The target was a protein annotated as dinitrogenase iron-molybdenum cofactor, from Methanomicrobiales.

Target sequence: MMVCVTSKGPGPDDLAEERFGRSPYFLFRDTEGGEWSSVANEFADAAGGVGPRAAQVLIDRGARVLITGNVGGNALAVIQAAGIEIYMYRESGTAGDAFQKFTAGQLKKFA

Starting antibody Fv, with heavy (HC) and light (LC) chains each numbered sequentially: VH: QVQLQESGPGLVKPSETLSLTCTVSGFSPRGSVIHWVRQAPGKGLEWLGVIYPAGITYYNTPFTSRLTISVDTSKNQFSLKLSSVTAADTAVYYCAREFGSALDHWGQGTLVTVSS VL: EIVLTQSPDFQSVTPKEKVTITCRASQSVKSSLHWYQQKPDQSPKLLIKHISTLQSGIPSRFSGSGSGTDFTLTINSLEAEDAATYYCQQSATEPLTFGQGTKLEIK

The predicted pose of the binder on its target:
């Protein structure tokens, strides 16, 4: 399944980002293998509409899981309507570390 | 095949409410982003607003007090209501799907004339 | 609000020639700049997304370039069917805005 991790940089060795809507990057990896890919968040500095537009990036990329530290109310509504599951990563670590903890079943599901 | 089709009355009286329906097929309305755009005769394109999944809406500033965009996912229908119309609201109205931030499919448009 | 200004407003062109249309944004739209073609009595059609990515089914004579605030749509070797009005549009921030349009006619 396709997993998204919010990240401060474009690679899995960059630090995970706790904010969803204003995350600098969205990183994608399939749990069944393959390469990481990344999308820069062009909306990170926008005046408004940031959360729903960020959520749509996940939908358009076919993500089934989001790993992040926090999700705002409007973004949450869009993510949940699309059936995307959210797992929380609020500790110091890389985007790769967060993904590895998810695959090991070590992250708590958001609500 | 992705398709969008606008429908509604072609003539609306001043001060009344313009109501339009956008019927969609070839994709699920639940996970979709739909925009409404209009074009006055001989003029350019004007963005009206957007609806995201879960019914989250944003409207262009001049329309915030008059515009309502909604969805009925069980009917594959999006709706636009614009209250208190004047002759300045005469335009072709389009619904369009957003994918990857661009408006990749548009309905054929429906002309609404506001006249006594 | 981000204002998009196209140039020229109107151009009469000869088939087979190269046509260039510009779009200038009042502030950076990063790569969130798209181009549409609208033929008479038709709805707009997406040509190019994210500056330079050609939409499926669009002929390769269309191309886009630019960055930040300055963008260009190019038609290499114009065909008669390319007579239309062309719009740039930004999706970087709401409200979404369109350029005023560039009308191309065949000489």
């Amino acid at each position: 399944m396709m997993v998204c991790v919010t990240s401060k940089g474009p690679g899995p060795d960059d630090l995970a980002e706790e904010r969803f809507g204003r995350s600098p990057y969205f990183l994608f990896r399939d749990t069944e293998g393959g390469e990481w890919s990344s999308v820069a968040n062009e909306f990170a500095d926008a005046a408004g509409g940031v959360g729903p537009r960020a959520a749509q990036v996940l939908i358009d990329r076919g993500a089934r899981v989001l790993i992040t530290g926090n999700v705002g109310g409007n973004a949450l509504a869009v993510i949940q309507a699309a059936g995307i599951e959210i797992y929380m990563y609020r500790e110091s670590g890389t985007a790769g570390d967060a993904f590895q903890k998810f695959t090991a079943g070590q992250l708590k599901k958001f609500a | 095949q992705v398709q969008l089709q606008e429908s509604g009355p072609g003539l609306v009286k001043p001060s009344e409410t313009l109501s339009l329906t956008c019927t969609v097929s070839g994709f699920s309305p639940r996970g979709s982003v739909i925009h409404w755009v209009r074009q006055a005769p001989g003029k350019g394109l004007e963005w009206l607003g957007v609806i995201y999944p879960a019914g989250i809406t944003y409207y262009n500033t001049p329309f915030t007090s008059r515009l309502t965009i909604s969805v009925d996912t069980s009917k594959n229908q999006f709706s636009l209501k614009l209250s208190s119309v004047t002759a300045a609201d005469t335009a072709v109205y389009y619904c369009a799907r957003e994918f990857g931030s661009a408006l990749d499919h548009w309905g054929q448009g429906t002309l609404v004339t506001v006249s006594s | 609000e981000i204002v998009l200004t196209q140039s020229p407003d109107f151009q009469s062109v000869t088939p087979k020639e190269k046509v260039t249309i510009t779009c200038r944004a009042s502030q950076s739209v990063k790569s969130s700049l798209h181009w549409y073609q609208q033929k008479p009595d038709q709805s707009p059609k997406l040509l190019i997304k994210h500056i330079s990515t050609l939409q499926s089914g669009i002929p390769s004579r269309f191309s886009g370039s630019g960055s930040g605030t300055d963008f260009t749509l190019t038609i290499n070797s114009l065909e008669a069917e390319d007579a239309a009005t062309y719009y740039c549009q930004q999706s970087a921030t709401e409200p979404l805005t369109f350029g005023q349009g560039t009308k191309l006619e065949i000489k």

All structures and effects on binding described here were computed, and none was measured.

Round 1 tried LC T93N, which was predicted to be beneficial. In CDR-L3, Thr93 had rested against Ala46 in a target loop. Asparagine kept that contact and added a hydrogen bond to the backbone of target Ala47, although LC Lys30 stopped touching target Glu42. The longer polar side chain probably reached the loop backbone more easily. This variant became the current lead.

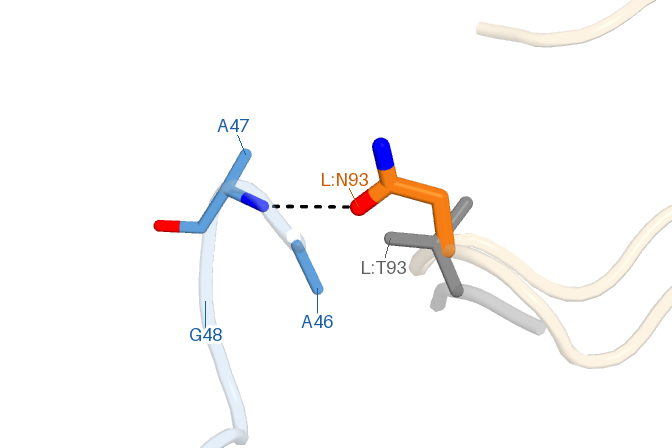
LC T93N is shown with the old side chain in gray, the new one in orange, and target Ala46, Ala47 and Gly48 in blue. The close-ups each come from a single predicted structure, whose polar contacts are dashed; some don't hold up in repeat predictions, and the text doesn't count them.

In round 2, LC E94L was predicted to strengthen binding greatly. This CDR-L3 glutamate had formed a salt bridge with target Arg53, a helix residue, whereas leucine lay against the same arginine. Elsewhere, HC Ser101 gained a hydrogen bond to target Glu42 as LC Ser31 lost one, and contacts lapsed between HC Ile56 and target Ala77 and between LC Asn93 and target Ala46. Arginine offers a hydrocarbon stem as well as a charge, and covering it may have been worth more than an ion pair that required glutamate to shed water. The substitution was carried forward.

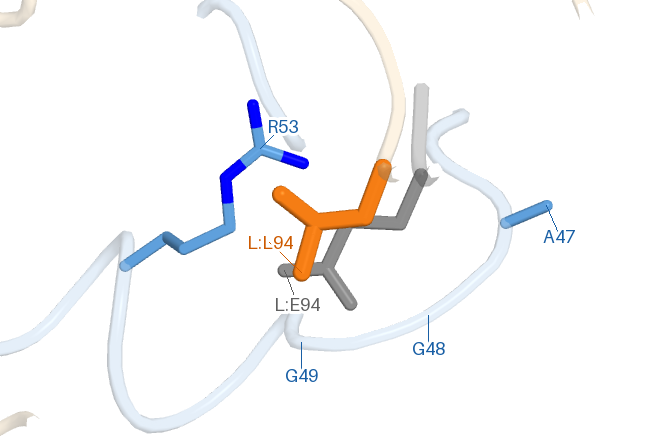
LC E94L is shown with target Ala47, Gly48, Gly49 and Arg53.

LC S32L, in round 3, was predicted to be neutral. In CDR-L1, serine's hydrogen bond to target Glu42 gave way to leucine's packing against Glu42 and Phe43. Target Glu42 also lost its hydrogen bonds from HC Ser101 and LC His50, while engaging LC Lys30 and the backbone of LC Ser31. The gains and losses apparently balanced, and the current lead kept serine.

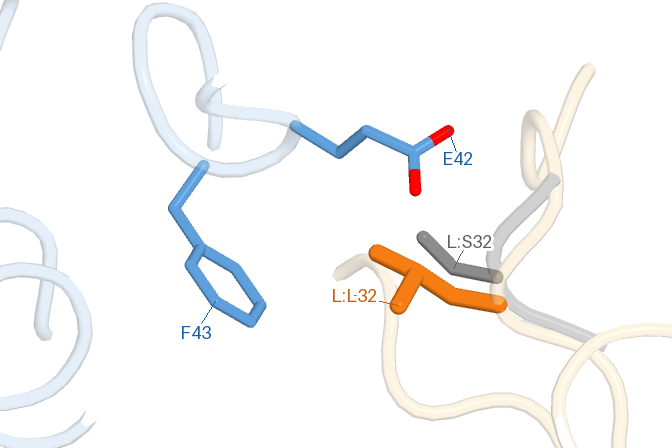
LC S32L appears beside target Glu42 and Phe43.

Round 4 made HC Y58R, a far poorer predicted binder than the current lead. The CDR-H2 tyrosine had lain against target Gly49 and Pro52, where a loop leads into a helix. With arginine, the complex could not be modelled reliably, so no new contacts could be assigned. Glycine and proline offer an uncharged surface that plausibly suited an aromatic ring better than a flexible cation. Tyrosine stayed.

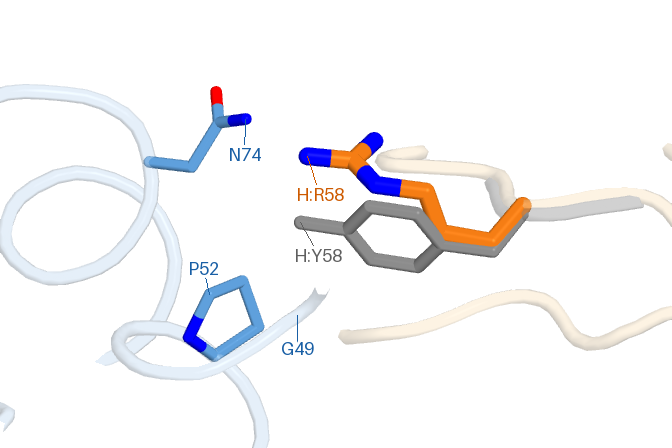
HC Y58R is laid onto the earlier design's pose, with target Gly49, Pro52 and Asn74.

In round 5, HC P53V scored about level with the current lead. Proline in CDR-H2 had touched target Val78, and valine reached both Val78 and Ile59. LC Leu94 also picked up target Gly48, but the backbone hydrogen bond from HC Gly100 to target Asp60 disappeared. Either small nonpolar residue seemed to suit this hydrophobic helical patch, and proline was retained.

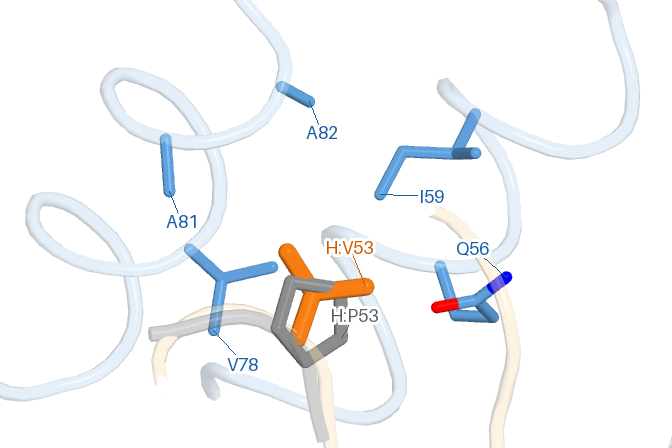
HC P53V is drawn among target Gln56, Ile59, Val78, Ala81 and Ala82.

Round 6 introduced LC L94Y, which was expected neither to help nor to hurt. Like leucine, tyrosine leaned on target Arg53, and it also extended to Gly49. LC His50 gained packing against target Glu42, while HC Gly100 lost its backbone hydrogen bond to target Asp60. The position appeared to accept either a sizeable aliphatic or an aromatic side chain. The current lead was unchanged.

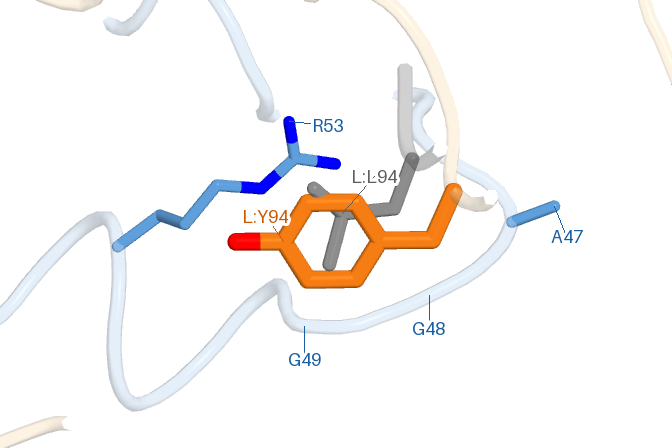
LC L94Y is seen with target Ala47, Gly48, Gly49 and Arg53.

The substitution in round 7, LC A92V, left predicted binding essentially unchanged. This CDR-L3 residue hydrogen-bonded to target Arg53 through its backbone both before and after, which probably explains why the side chain mattered little. Target Glu42 again exchanged HC Ser101 and LC His50 for LC Lys30 and Ser31, as in round 3. Alanine remained.

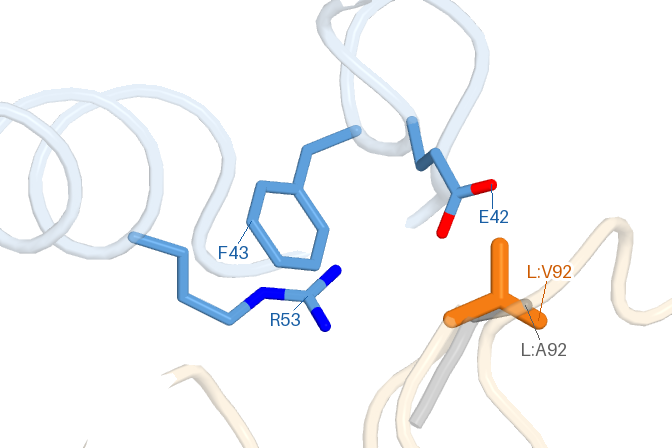
LC A92V is shown near target Glu42, Phe43 and Arg53.

Round 8 tested HC Y58V, and it was predicted to weaken binding. Where tyrosine had covered target Gly49 and Pro52, valine made no persistent contact with the target. Together with the arginine variant, this suggested that neither hydrophobicity nor length was enough alone, and that the site favored the broad face of a ring. The substitution was dropped.

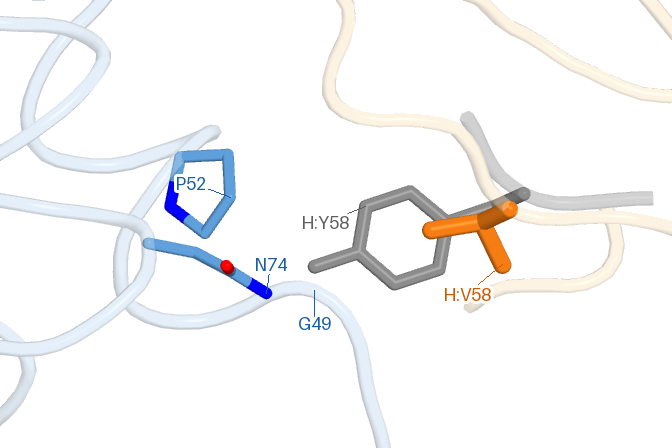
HC Y58V appears with target Gly49, Pro52 and Asn74.

In round 9, LC S32Y was predicted to be strongly deleterious. Tyrosine replaced serine's hydrogen bond to target Glu42 with packing against Glu42 and Phe43. HC Ser101 and LC His50 lost their bonds to that glutamate, and LC Lys30 gained contact with it. Leucine had caused much the same changes at no predicted cost, though it had also gained a backbone bond from LC Ser31, so the contacts did not readily explain the size of the drop. The larger, rigid ring may have been harder to accommodate. Serine was kept.

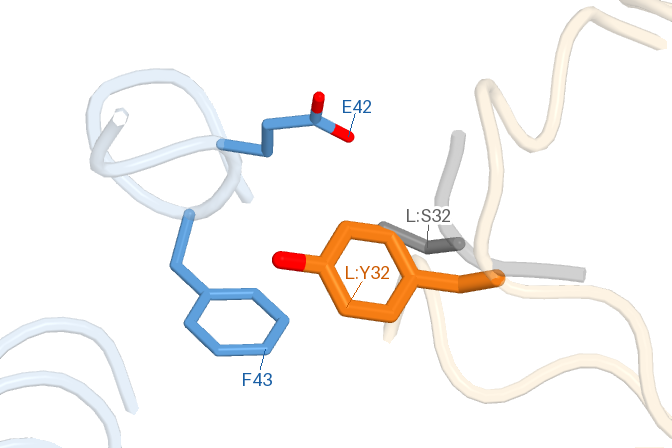
LC S32Y is drawn beside target Glu42 and Phe43.

LC N93D followed in round 10 and was predicted to be neutral. Aspartate preserved asparagine's hydrogen bond to the target Ala47 backbone, and added a bond to the Gly48 backbone, packing against Ala46 and Ala47, and a salt bridge with Arg53. The cost of partly burying a charge may have cancelled these gains, a reminder that more contacts need not mean better predicted binding. The current lead kept asparagine.

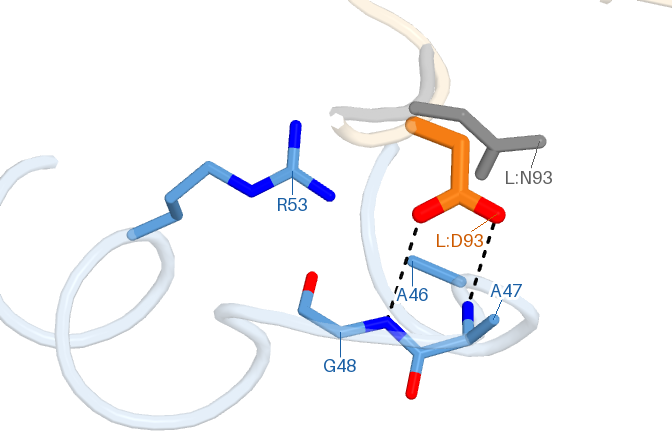
LC N93D is shown with target Ala46, Ala47, Gly48 and Arg53.

Round 11 brought LC K30Y, which was expected to hurt. The CDR-L1 lysine had formed a salt bridge with Asp45 in the target loop, whereas tyrosine found no lasting partner. Unlike the replacement of LC Glu94 by leucine, this removed an ion pair with no packing in return, the likely reason for the decline. Lysine stayed.

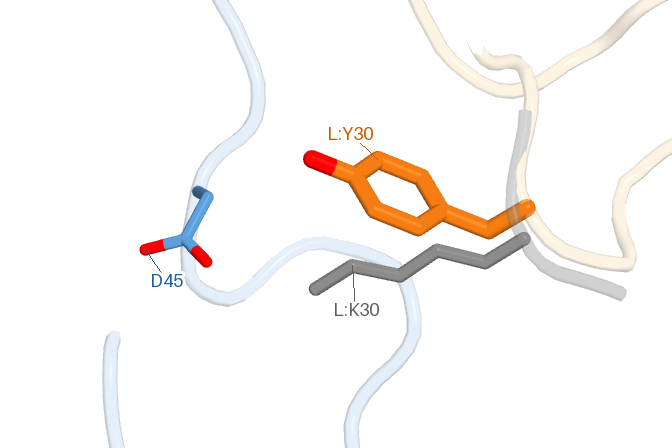
LC K30Y is seen with target Asp45.

In round 12, LC L94S scored below the current lead. Serine gave up leucine's contact with target Arg53 and only grazed Phe43 and Gly48. Target Arg53 gained a salt bridge with HC Glu98 but lost its bond to the LC Ala92 backbone, and target Glu42 shifted from HC Ser101 and LC His50 to LC Lys30 and Ser31. With leucine and tyrosine ahead of both serine and glutamate, the position seemed to need uncharged bulk against the arginine. Leucine was retained.

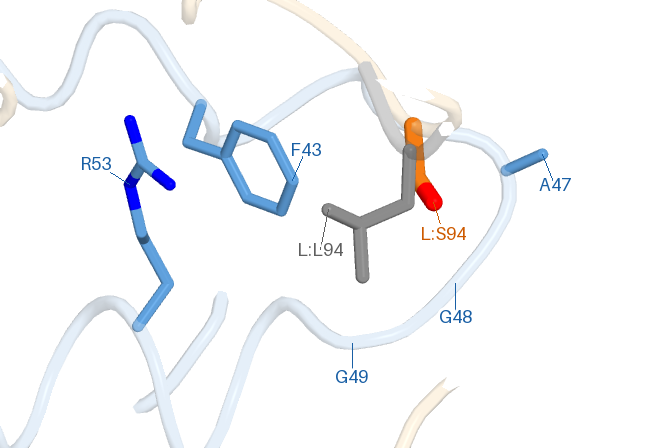
LC L94S appears among target Phe43, Ala47, Gly48, Gly49 and Arg53.

Round 13 made HC S101F, which was predicted to weaken binding severely. The CDR-H3 serine had hydrogen-bonded to target Glu42, while phenylalanine pressed against target Phe43, Arg53 and Val57. Contacts appeared between HC Ile56 and target Ala77, and from LC Lys30 and Ser31 to target Glu42. However, HC Gly31 lost its backbone bond to target Gln56, and both HC Phe99 and Gly100 let go of target Asp60. The ring may have wedged the heavy-chain loops away from that helix, and it was not carried forward.

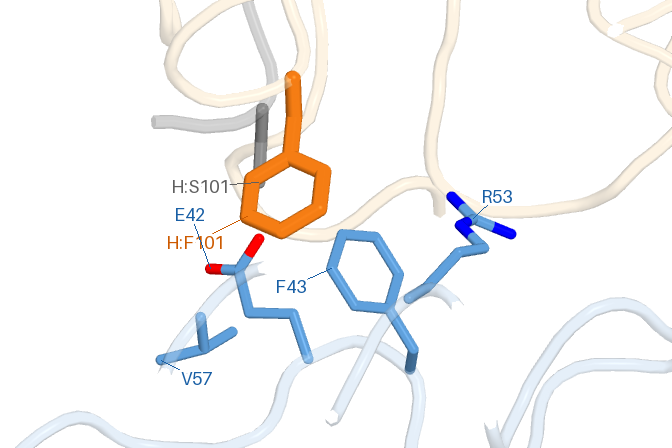
HC S101F is drawn with target Glu42, Phe43, Arg53 and Val57.

In round 14, HC G31T gave a better predicted binder. Glycine in CDR-H1 had offered only a backbone hydrogen bond to target Gln56. Threonine preserved it and added contact with the helical target residue Ala82, with no changes elsewhere. The new side chain probably filled unused space beside a nonpolar surface. This variant became the current lead.

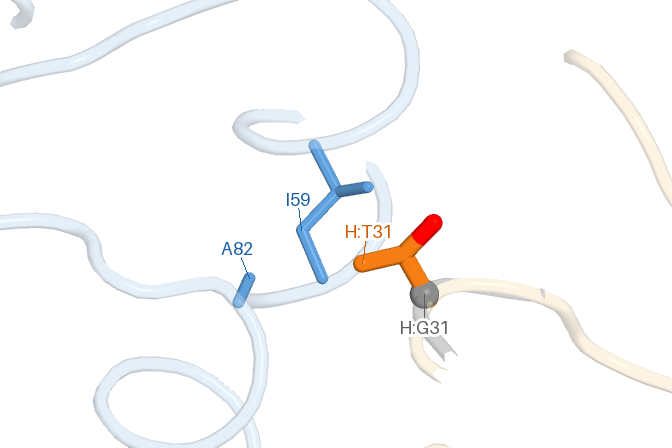
HC G31T is shown beside target Ile59 and Ala82.

HC S101E, in round 15, was predicted to be deleterious. Glutamate touched target Phe43, but it placed a negative charge next to target Glu42, where serine had made a hydrogen bond. LC Ser31 replaced LC His50 as a partner of Glu42, and LC Asn93 lost its bond to the target Ala47 backbone. Repulsion was a likely cause, and the phenylalanine variant suggested that size could also have contributed. The current lead kept serine.

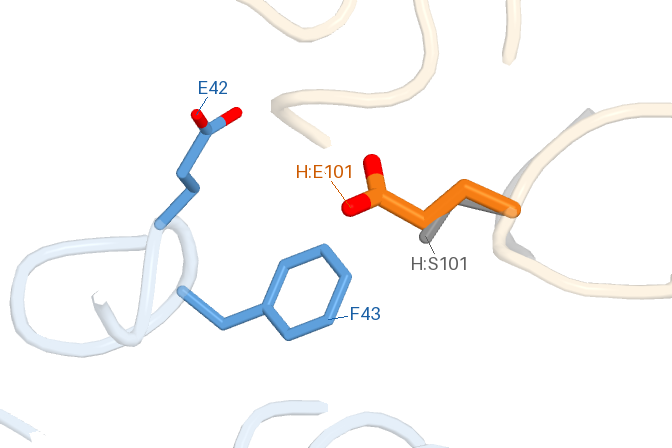
HC S101E appears with target Glu42 and Phe43.

Round 16 tried HC T31V, with no clear change in predicted binding. Valine maintained the backbone bond to target Gln56 and the contact with Ala82, and also reached Ile59. Because valine resembles threonine in shape but lacks its hydroxyl, the advantage over glycine probably came from a small branched side chain filling space. Threonine remained.

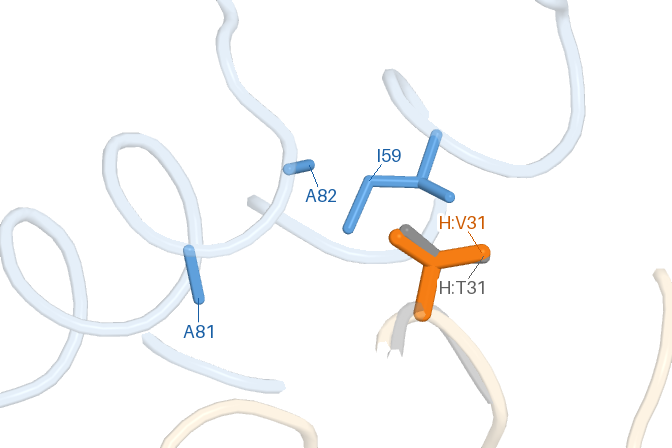
HC T31V is seen with target Ile59, Ala81 and Ala82.

The best design in the series combined LC T93N, LC E94L and HC G31T. It scored far above the starting Fv, and its interface was modelled with confidence.

Final sequence: VH: QVQLQESGPGLVKPSETLSLTCTVSGFSPRTSVIHWVRQAPGKGLEWLGVIYPAGITYYNTPFTSRLTISVDTSKNQFSLKLSSVTAADTAVYYCAREFGSALDHWGQGTLVTVSS VL: EIVLTQSPDFQSVTPKEKVTITCRASQSVKSSLHWYQQKPDQSPKLLIKHISTLQSGIPSRFSGSGSGTDFTLTINSLEAEDAATYYCQQSANLPLTFGQGTKLEIK

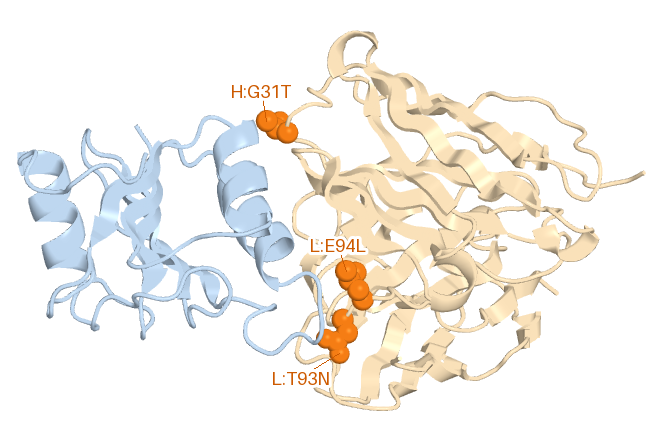
The whole final complex is shown with the target in pale blue, the binder in pale orange, and the side chains that differ from the start as orange spheres.

Along the target's helical surface, the predictions favored close, uncharged packing. That meant a large side chain such as leucine or tyrosine at LC 94 against target Arg53, tyrosine at HC 58 over target Gly49 and Pro52, and threonine or valine at HC 31 beside target Ala82. Proline and valine served about equally at HC 53. The final model also had HC Tyr52 against target Pro52 and Arg53, backbone bonds from LC Ser91 and Ala92 to Arg53, and HC Phe99 and Gly100 at target Asp60, though their contributions were not isolated.

Along the target loop, the predictions favored polar partners: lysine at LC 30 for target Asp45, asparagine or aspartate at LC 93 for the target Ala47 backbone, and a small hydrogen-bonding serine at HC 101 for target Glu42. LC 32 accepted serine or leucine. The changes to avoid were aromatic bulk at LC 32 or HC 101, a negative charge beside target Glu42, a small or acidic residue at LC 94, and loss of either the HC Tyr58 ring or the LC Lys30 salt bridge.